Tuning a minibinder against a DinB family protein

The target is a DinB family protein from the Terrabacteria group, and the sequence used may be just one domain of it. Its binding site combines an arginine-rich helix and adjoining loop with a pair of strands that offer backbone hydrogen bonds and nonpolar side chains.

Target sequence: MSILVKLFEHNRWANLRAVEACAGLDDAHLGATVAGTAGSVRDTLMHIAGAEQRYVERLSGRRPTYGERDGWPGTEALRQALDESGGALIALAGNADPDEVLRGEYQGRPVALPVATLYVQAINHATEHRSQIATILTQQGVEPPDFSGWAWGR

Starting binder, 92 residues: DEALEDFIEDALEDFIEDDLDLPDFDPEEDGFSFDAVIFYRGNFILVFARVQNKNNPENIVYISLTLEQGEDGELTVVSADVFDDDEFYPFV

Modelled complex:
């Protein structure tokens, strides 16, 4: 099993812990913000889910089943969406070609994007936004989930 | 090509107006220009665009689009989102 698969196994597990933490919050906590974050807890969880759908789409052609424009669908719907997209990323990671490159153009010049960059960004994006949720929860006096690899690896 | 660029422009305008609703960016009133990198993957087209307000050039937003081209050549928007500017500069 590749290390990339292990990274996406952690990513799915961590996202599902974030949803579970949000399932226990009232509207005041879900609507909370703190300086330096992009939005509320609710907005940030929706954005993790929507962005992950788009990374799966970019990597595989699978159409999104959720996007932020759909609004807050409730935590069970988000859990299902993140479980499904997390599984898709794990499967894609297991079949990833480390040398695959997307080719395109910029101002008429040929350009190339290593597909590995999309995998890196999928994890980086979710990790950054989970940290924003943890920061908001901490400022609200709520103990955030432990998203670390140490908690996952037990 | 010119048809793809026109479609991208319309899609960017619609996204800014309908989804972002930025108080300082009215694409119809202000006008905009954009600079985009495009990648092809099967029948999908991935677009990463730097969009600049013509009346306020410091007002820049970065928008990604995923487009699908059907068998008849018709383009549709599959998804749109904002992204960090550091994701644009590695392409260029």
């Amino acid at each position: 099993m590749s290390i990339l698969v292990k990274l996406f196994e952690h990513n799915r597990w961590a996202n599902l812990r974030a949803v579970e933490a949000c399932a226990g919050l009232d509207d005041a906590h879900l609507g909370a913000t703190v300086a330096g974050t992009a939005g509320s807890v609710r907005d940030t969880l929706m954005h993790i889910a929507g962005a992950e759908q788009r990374y799966v789409e970019r990597l595989s052609g699978r159409r999104p089943t959720y996007g932020e424009r759909d609004g807050w669908p409730g935590t069970e719907a988000l859990r299902q969406a993140l479980d499904e997209s997390g599984g898709a990323l794990i499967a894609l990671a297991g079949n990833a070609d480390p040398d695959e490159v997307l080719r395109g153009e910029y101002q008429g010049r040929p350009v190339a994007l290593p597909v590995a960059t999309l995998y890196v960004q999928a994890i980086n994006h979710a990790t950054e936004h989970r940290s924003q949720i943890a920061t908001i929860l901490t400022q609200q006096g709520v103990e955030p989930p432990d998203f670390s690899g140490w908690a996952w690896g037990r | 090509d010119e048809a793809l660029e026109d479609f991208i422009e319309d899609a960017l305008e619609d996204f800014i107006e309908d989804d972002l609703d930025l108080p300082d960016f009215d694409p119809e009133e202000d006008g905009f220009s954009f600079d985009a990198v495009i990648f092809y993957r099967g029948n999908f087209i991935l677009v990463f665009a730097r969009v600049q307000n013509k009346n306020n050039p410091e007002n820049i937003v970065y928008i990604s689009l995923t487009l699908e081209q059907g068998e008849d050549g018709e383009l549709t928007v599959v998804s749109a989102d904002v992204f960090d500017d550091d994701e644009f500069y590695p392409f260029v």

At the outset, the binder's first strand pairs with the target's backbone at Arg103 and Glu105, while its other strands face the target's Arg54, Glu57 and Arg58. All structures and outcomes are computed rather than measured, with each effect drawn from a comparison of predicted interfaces. Every step changes the binder and is judged against the reference, the best design up to that point.

The first step changes Val37 to His and Glu68 to Gln, and the design ranks level with the start. Histidine rests against the target's Tyr106 as valine did, while glutamine gives up a salt bridge to the target's Arg63. That bridge seems dispensable, though the paired changes could mask each other. Neither is kept.

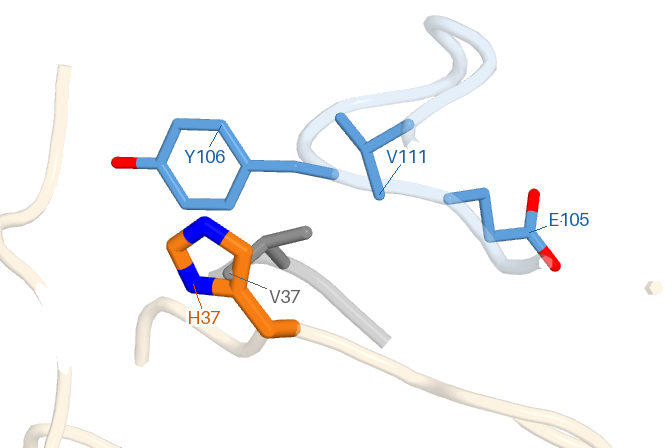
Val37 to His near target Glu105, Tyr106 and Val111, with the old side chain gray, the new one orange and target residues blue. In every panel, a dashed line is a polar contact in that particular model; the text goes by what most predictions agree on, which may be fewer bonds.

Changing Phe83 to Ile ranks higher, and this becomes the reference. The phenylalanine, in a binder loop, had no steady partner, whereas isoleucine lies against the target's Arg54, whose long aliphatic stem can suit a nonpolar neighbor. Contacts also shift farther away: binder Leu20 and the backbone of Ala80 both reach the target's Arg69, and the bridge from binder Glu68 disappears. The gain may therefore reflect a broader reseating of the binder.

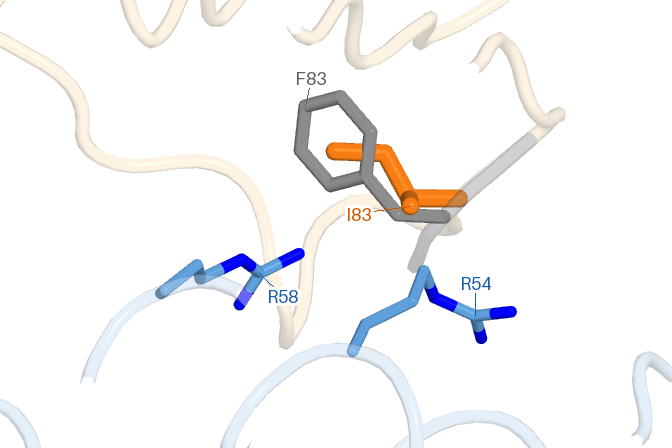
Phe83 to Ile beside target Arg54 and Arg58, with the old binder laid onto the new pose.

Glu87 to Ile, in the binder's second helix, is predicted to be harmless but is not retained. Glutamate formed salt bridges with the target's Arg54 and Arg58, and isoleucine only grazes Arg58. Losing both bridges costs surprisingly little, perhaps because exposed ion pairs compete with water.

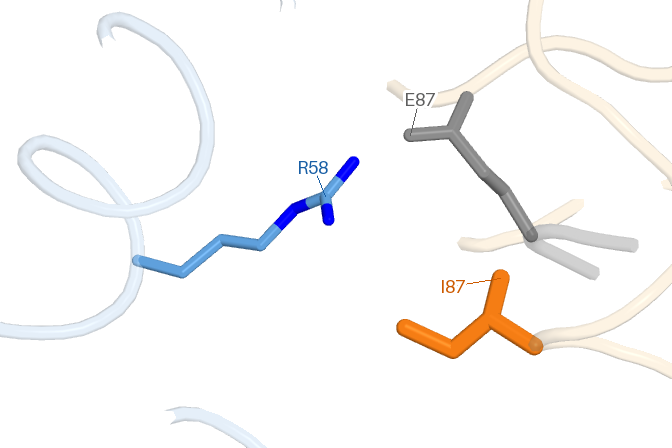
Glu87 to Ile near target Arg58, with the old binder superposed on the new pose.

Asp86 to Glu together with Tyr89 to Asp leaves the ranking about where it was. In this same helix, position 86 trades hydrogen bonds with the target's His125 and His129 for one with Gln121, and position 89 loses its contact with the target's Leu113. New contacts from binder Asp84, Pro90 and Val92 may compensate. The reference stands.

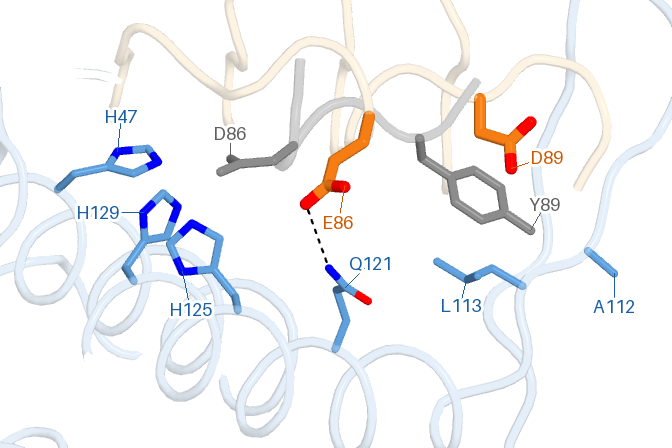
Asp86 to Glu and Tyr89 to Asp, with target Leu113, Gln121, His125 and His129.

With Glu87 to Tyr, the design ranks neither higher nor lower, so glutamate stays. Tyrosine replaces the two arginine bridges with a hydrogen bond to the target's Tyr55. Acidic, aliphatic and aromatic side chains have now fared alike here, suggesting a permissive position.

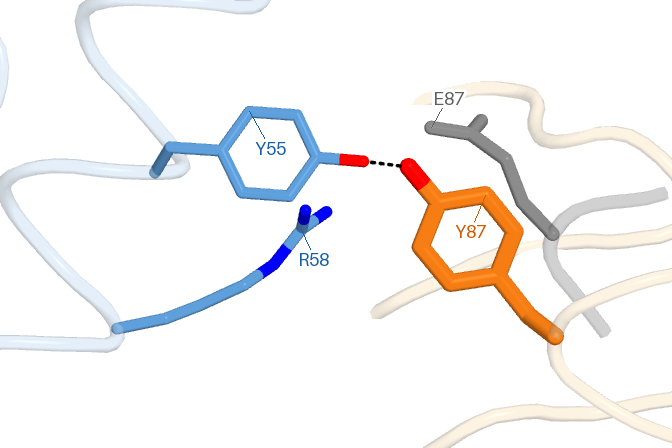
Glu87 to Tyr near target Tyr55 and Arg58, with the old binder overlaid on the new pose.

Ile38 to Val, on the first strand, is predicted to be neutral and is set aside. Both residues hydrogen-bond backbone to backbone with the target's Glu105, and both touch it with their side chains. Valine is also beta-branched and comfortable in a strand, so little is disturbed.

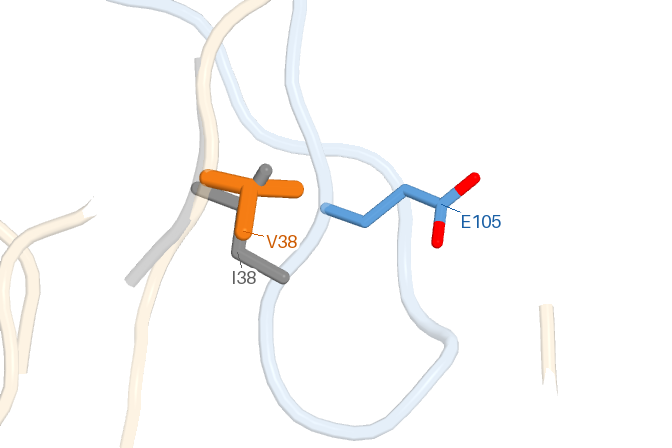
Ile38 to Val beside target Glu105.

Ile38 to Ser also ranks alongside the reference, which keeps its isoleucine. The small polar side chain no longer leans on the target's Glu105, but the backbone hydrogen bond survives. This position apparently contributes through its main chain.

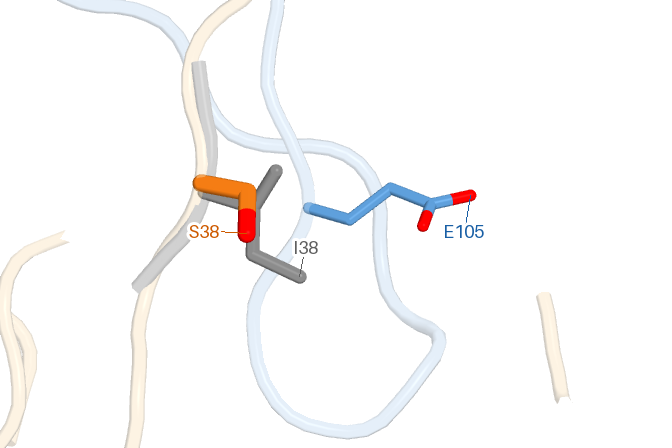
Ile38 to Ser beside target Glu105.

The next step, Val78 to Gln on the fourth strand, is predicted to be helpful and is carried forward. Valine simply rested on the target's Arg63. Glutamine keeps that contact and hydrogen-bonds to the target's Glu57 and the backbone of Gly61, while its own backbone bonds to Arg63. A longer side chain whose amide can donate and accept plausibly suits this polar junction of helix and loop. The gain comes even though binder Ile83 and Glu87 let go of the target's Arg54.

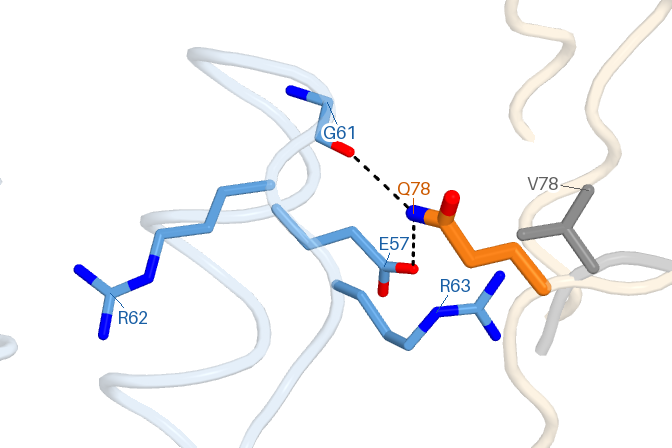
Val78 to Gln among target Glu57, Gly61, Arg62 and Arg63.

Ile83 to Val makes no appreciable difference to the ranking and is dropped. Isoleucine by now only brushes the target's Arg58, and valine restores contact with Arg54. Since recovering that contact brings no benefit, it is probably not the whole explanation for the earlier gain at this position.

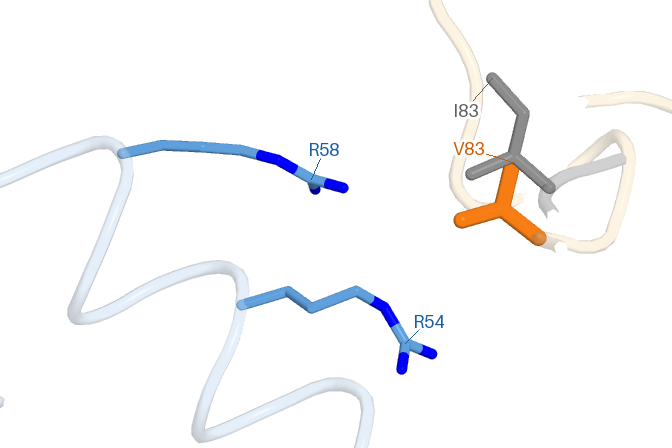
Ile83 to Val near target Arg54 and Arg58.

Ser64 to Glu and Thr66 to Val, made together on the third strand, rank higher, and both enter the reference. Serine scarcely reached the target's Arg58, whereas glutamate forms salt bridges with both Arg54 and Arg58, despite lying near the target's like-charged Glu57. Valine keeps threonine's contact with Glu57 but cannot make its hydrogen bond. The new charge pairing is an attractive explanation, although this step cannot separate the two changes.

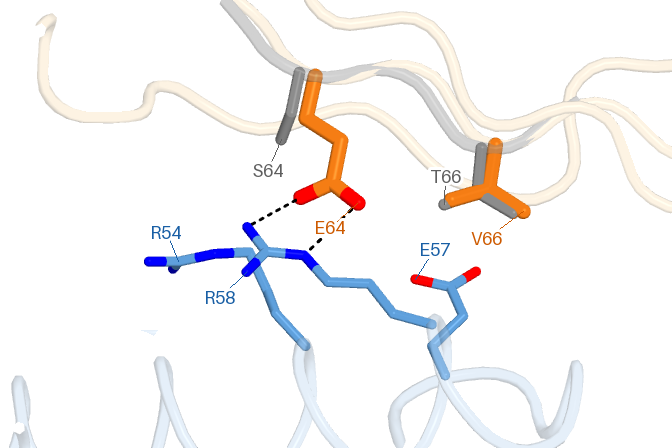
Ser64 to Glu and Thr66 to Val facing target Arg54, Glu57 and Arg58.

Tyr40 to Phe is predicted to be harmless, with no gain to carry forward. Removing the hydroxyl removes a hydrogen bond to the target's Glu105. Backbone pairing with the target's Arg103 and contact with Gly104 both persist, and these seem to be the useful features of this first-strand residue.

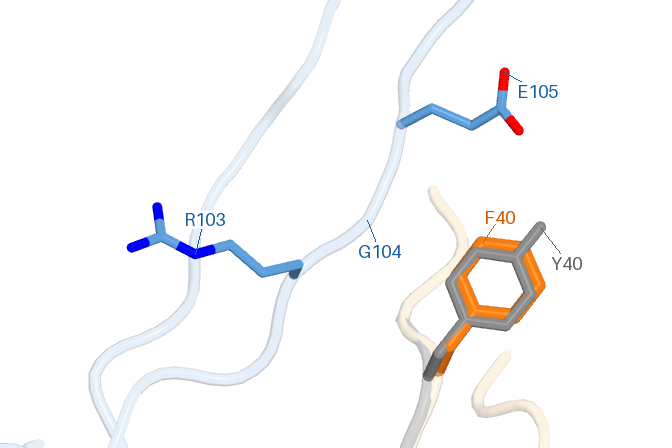
Tyr40 to Phe along target Arg103, Gly104 and Glu105.

Phe91 to Tyr, in the second helix, ranks about the same, so phenylalanine remains. Either ring sits against the target's Leu113, and the added hydroxyl finds no steady partner.

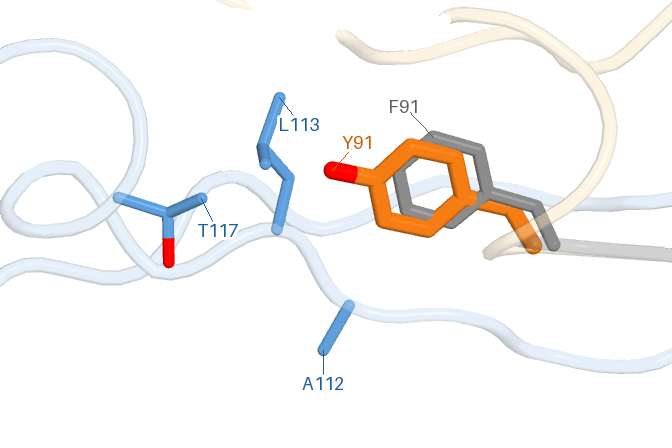
Phe91 to Tyr near target Ala112, Leu113 and Thr117.

For Ile38 to Met, the predicted effect is again negligible, and the reference is unchanged. Methionine preserves the backbone bond to the target's Glu105 and adds a side-chain contact that isoleucine lacks in the current reference. As with valine and serine, the strand pairing appears to matter more than the side chain.

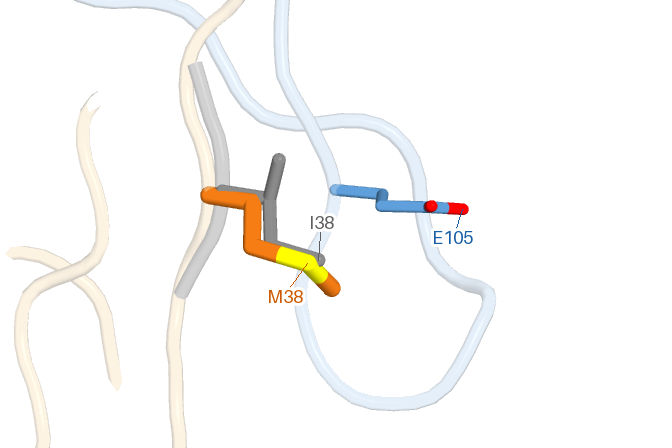
Ile38 to Met beside target Glu105.

Leu20 to Asp combined with Ser79 to Val ranks far lower and is rejected. Leucine, in the first helix, lay against the target's Arg69, and aspartate makes no steady contact despite its complementary charge. On the fourth strand, valine still touches the target's Pro64 but loses serine's hydrogen bond to Glu57. Binder Glu64 also loses its bridge to the target's Arg54, and a new bridge from binder Asp19 to Arg69 does not rescue the design. Either change, or both, could be responsible.

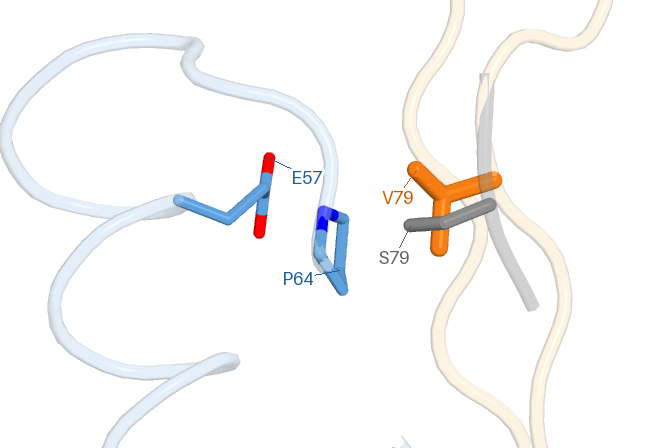
Ser79 to Val near target Glu57 and Pro64.

Glu64 to Tyr is predicted to be harmful, and glutamate is retained. The ring lies against the target's Arg54 and Arg58 but cannot form salt bridges with them, and binder Phe91 and Val92 lose their contacts with the target's strands. Because this change is made alone, it suggests that charge serves better than aromatic bulk here, even with the target's Glu57 close by.

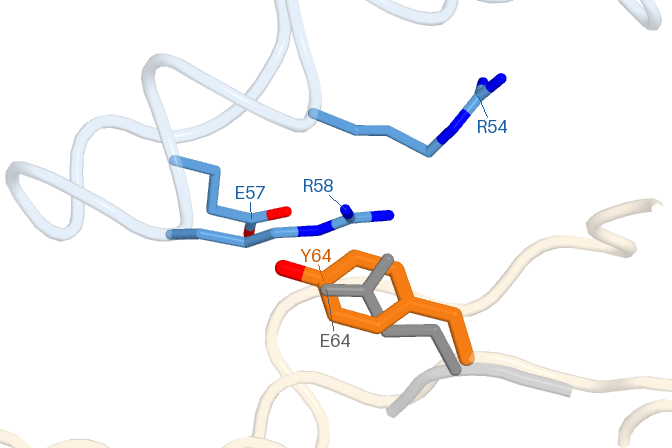
Glu64 to Tyr facing target Arg54, Glu57 and Arg58.

Val66 to Ala holds the same rank and is not adopted. Even alanine still reaches the target's Glu57, so valine's extra bulk seems unnecessary. This fits the idea that position 64 drove the earlier joint gain, without proving it.

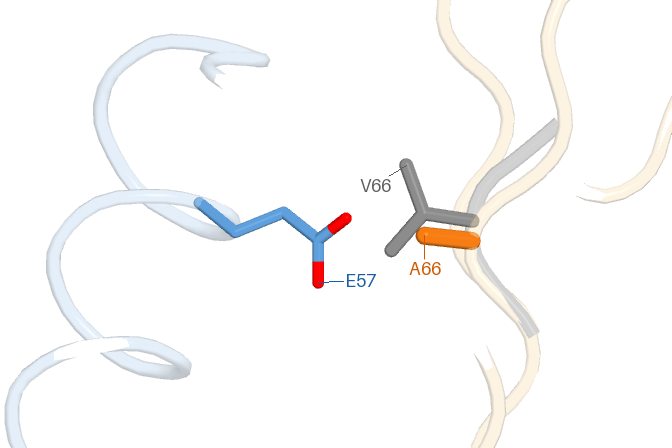
Val66 to Ala beside target Glu57.

Changing Arg41 to Glu and Leu46 to Ala is predicted to be very harmful, and both are discarded. On the first strand, arginine lay against the target's Leu59 and Leu102, hydrogen-bonded to the Leu59 backbone and formed a salt bridge with Glu100. Glutamate loses all of this and puts a negative charge near Glu100. On the second strand, alanine gives up leucine's contact with the target's Arg58. Charge repulsion and lost packing are both plausible causes, and their shares cannot be separated.

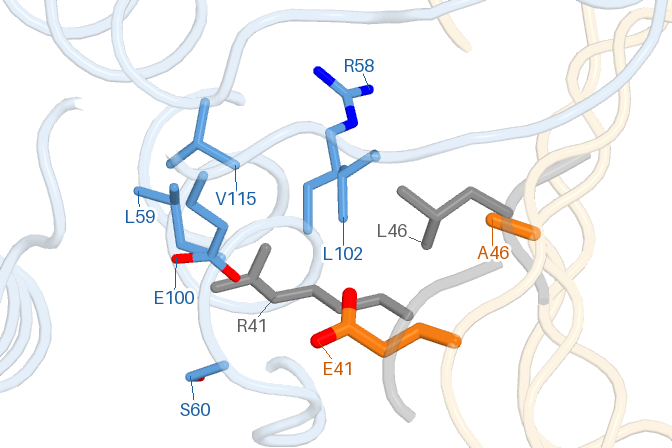
Arg41 to Glu and Leu46 to Ala, with target Arg58, Leu59, Glu100 and Leu102.

Asp35 to Ser with Phe39 to Met, both on the first strand, ranks on a par with the reference and is left out. Serine still touches the target's Tyr106 but loses the hydrogen bonds to Tyr106 and Gln107. Methionine covers much of phenylalanine's patch, keeping the target's Leu102, Val111 and Ala112 while exchanging Gly104 and Leu113 for Arg103. A flexible nonpolar chain can apparently stand in for the ring.

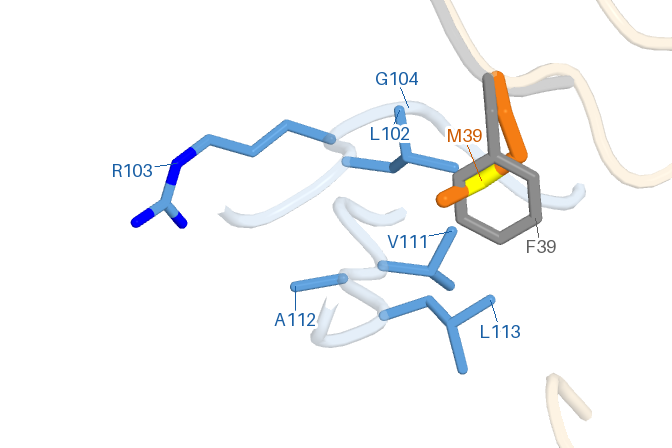
Phe39 to Met among target Leu102, Arg103, Gly104, Val111, Ala112 and Leu113.

The best design overall carries Ser64 to Glu, Thr66 to Val, Val78 to Gln and Phe83 to Ile. It ranks far higher than the start and its interface is predicted with confidence, though whether it really binds is unknown.

Final binder: DEALEDFIEDALEDFIEDDLDLPDFDPEEDGFSFDAVIFYRGNFILVFARVQNKNNPENIVYIELVLEQGEDGELTVQSADVIDDDEFYPFV

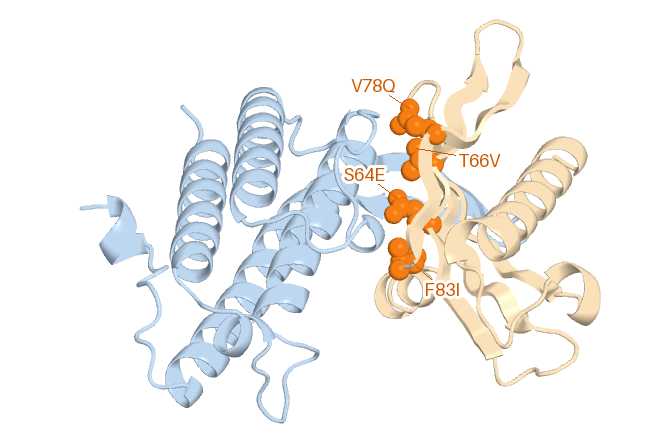
The whole final complex, with the target pale blue, the binder pale orange and side chains that differ from the start as orange spheres.

Against this target, the predictions favor a binder strand whose positions 38 and 40 pair with the target's backbone at Glu105 and Arg103, with a sizeable nonpolar residue at 39 covering the patch around the target's Leu102 and Val111. Along the target's helix and loop, they favor glutamate at binder position 64 to bridge Arg54 and Arg58, and glutamine at 78 to hydrogen-bond with Glu57 and the loop backbone. At binder position 83, a branched aliphatic residue is preferred to phenylalanine, although its contacts do not fully explain why. The side chains at binder positions 38, 66 and 87 allow some freedom.

The predictions also favor preserving binder Arg41, which meets the target's Leu59 and Glu100, and Leu46, which meets Arg58, along with Leu20 against the target's Arg69 and Ser79 bonded to Glu57. The evidence for these comes only from paired changes. What to avoid is tyrosine in place of the acid at 64, an acid at 41 combined with a shortened side chain at 46, and an acid at 20 combined with loss of the hydroxyl at 79.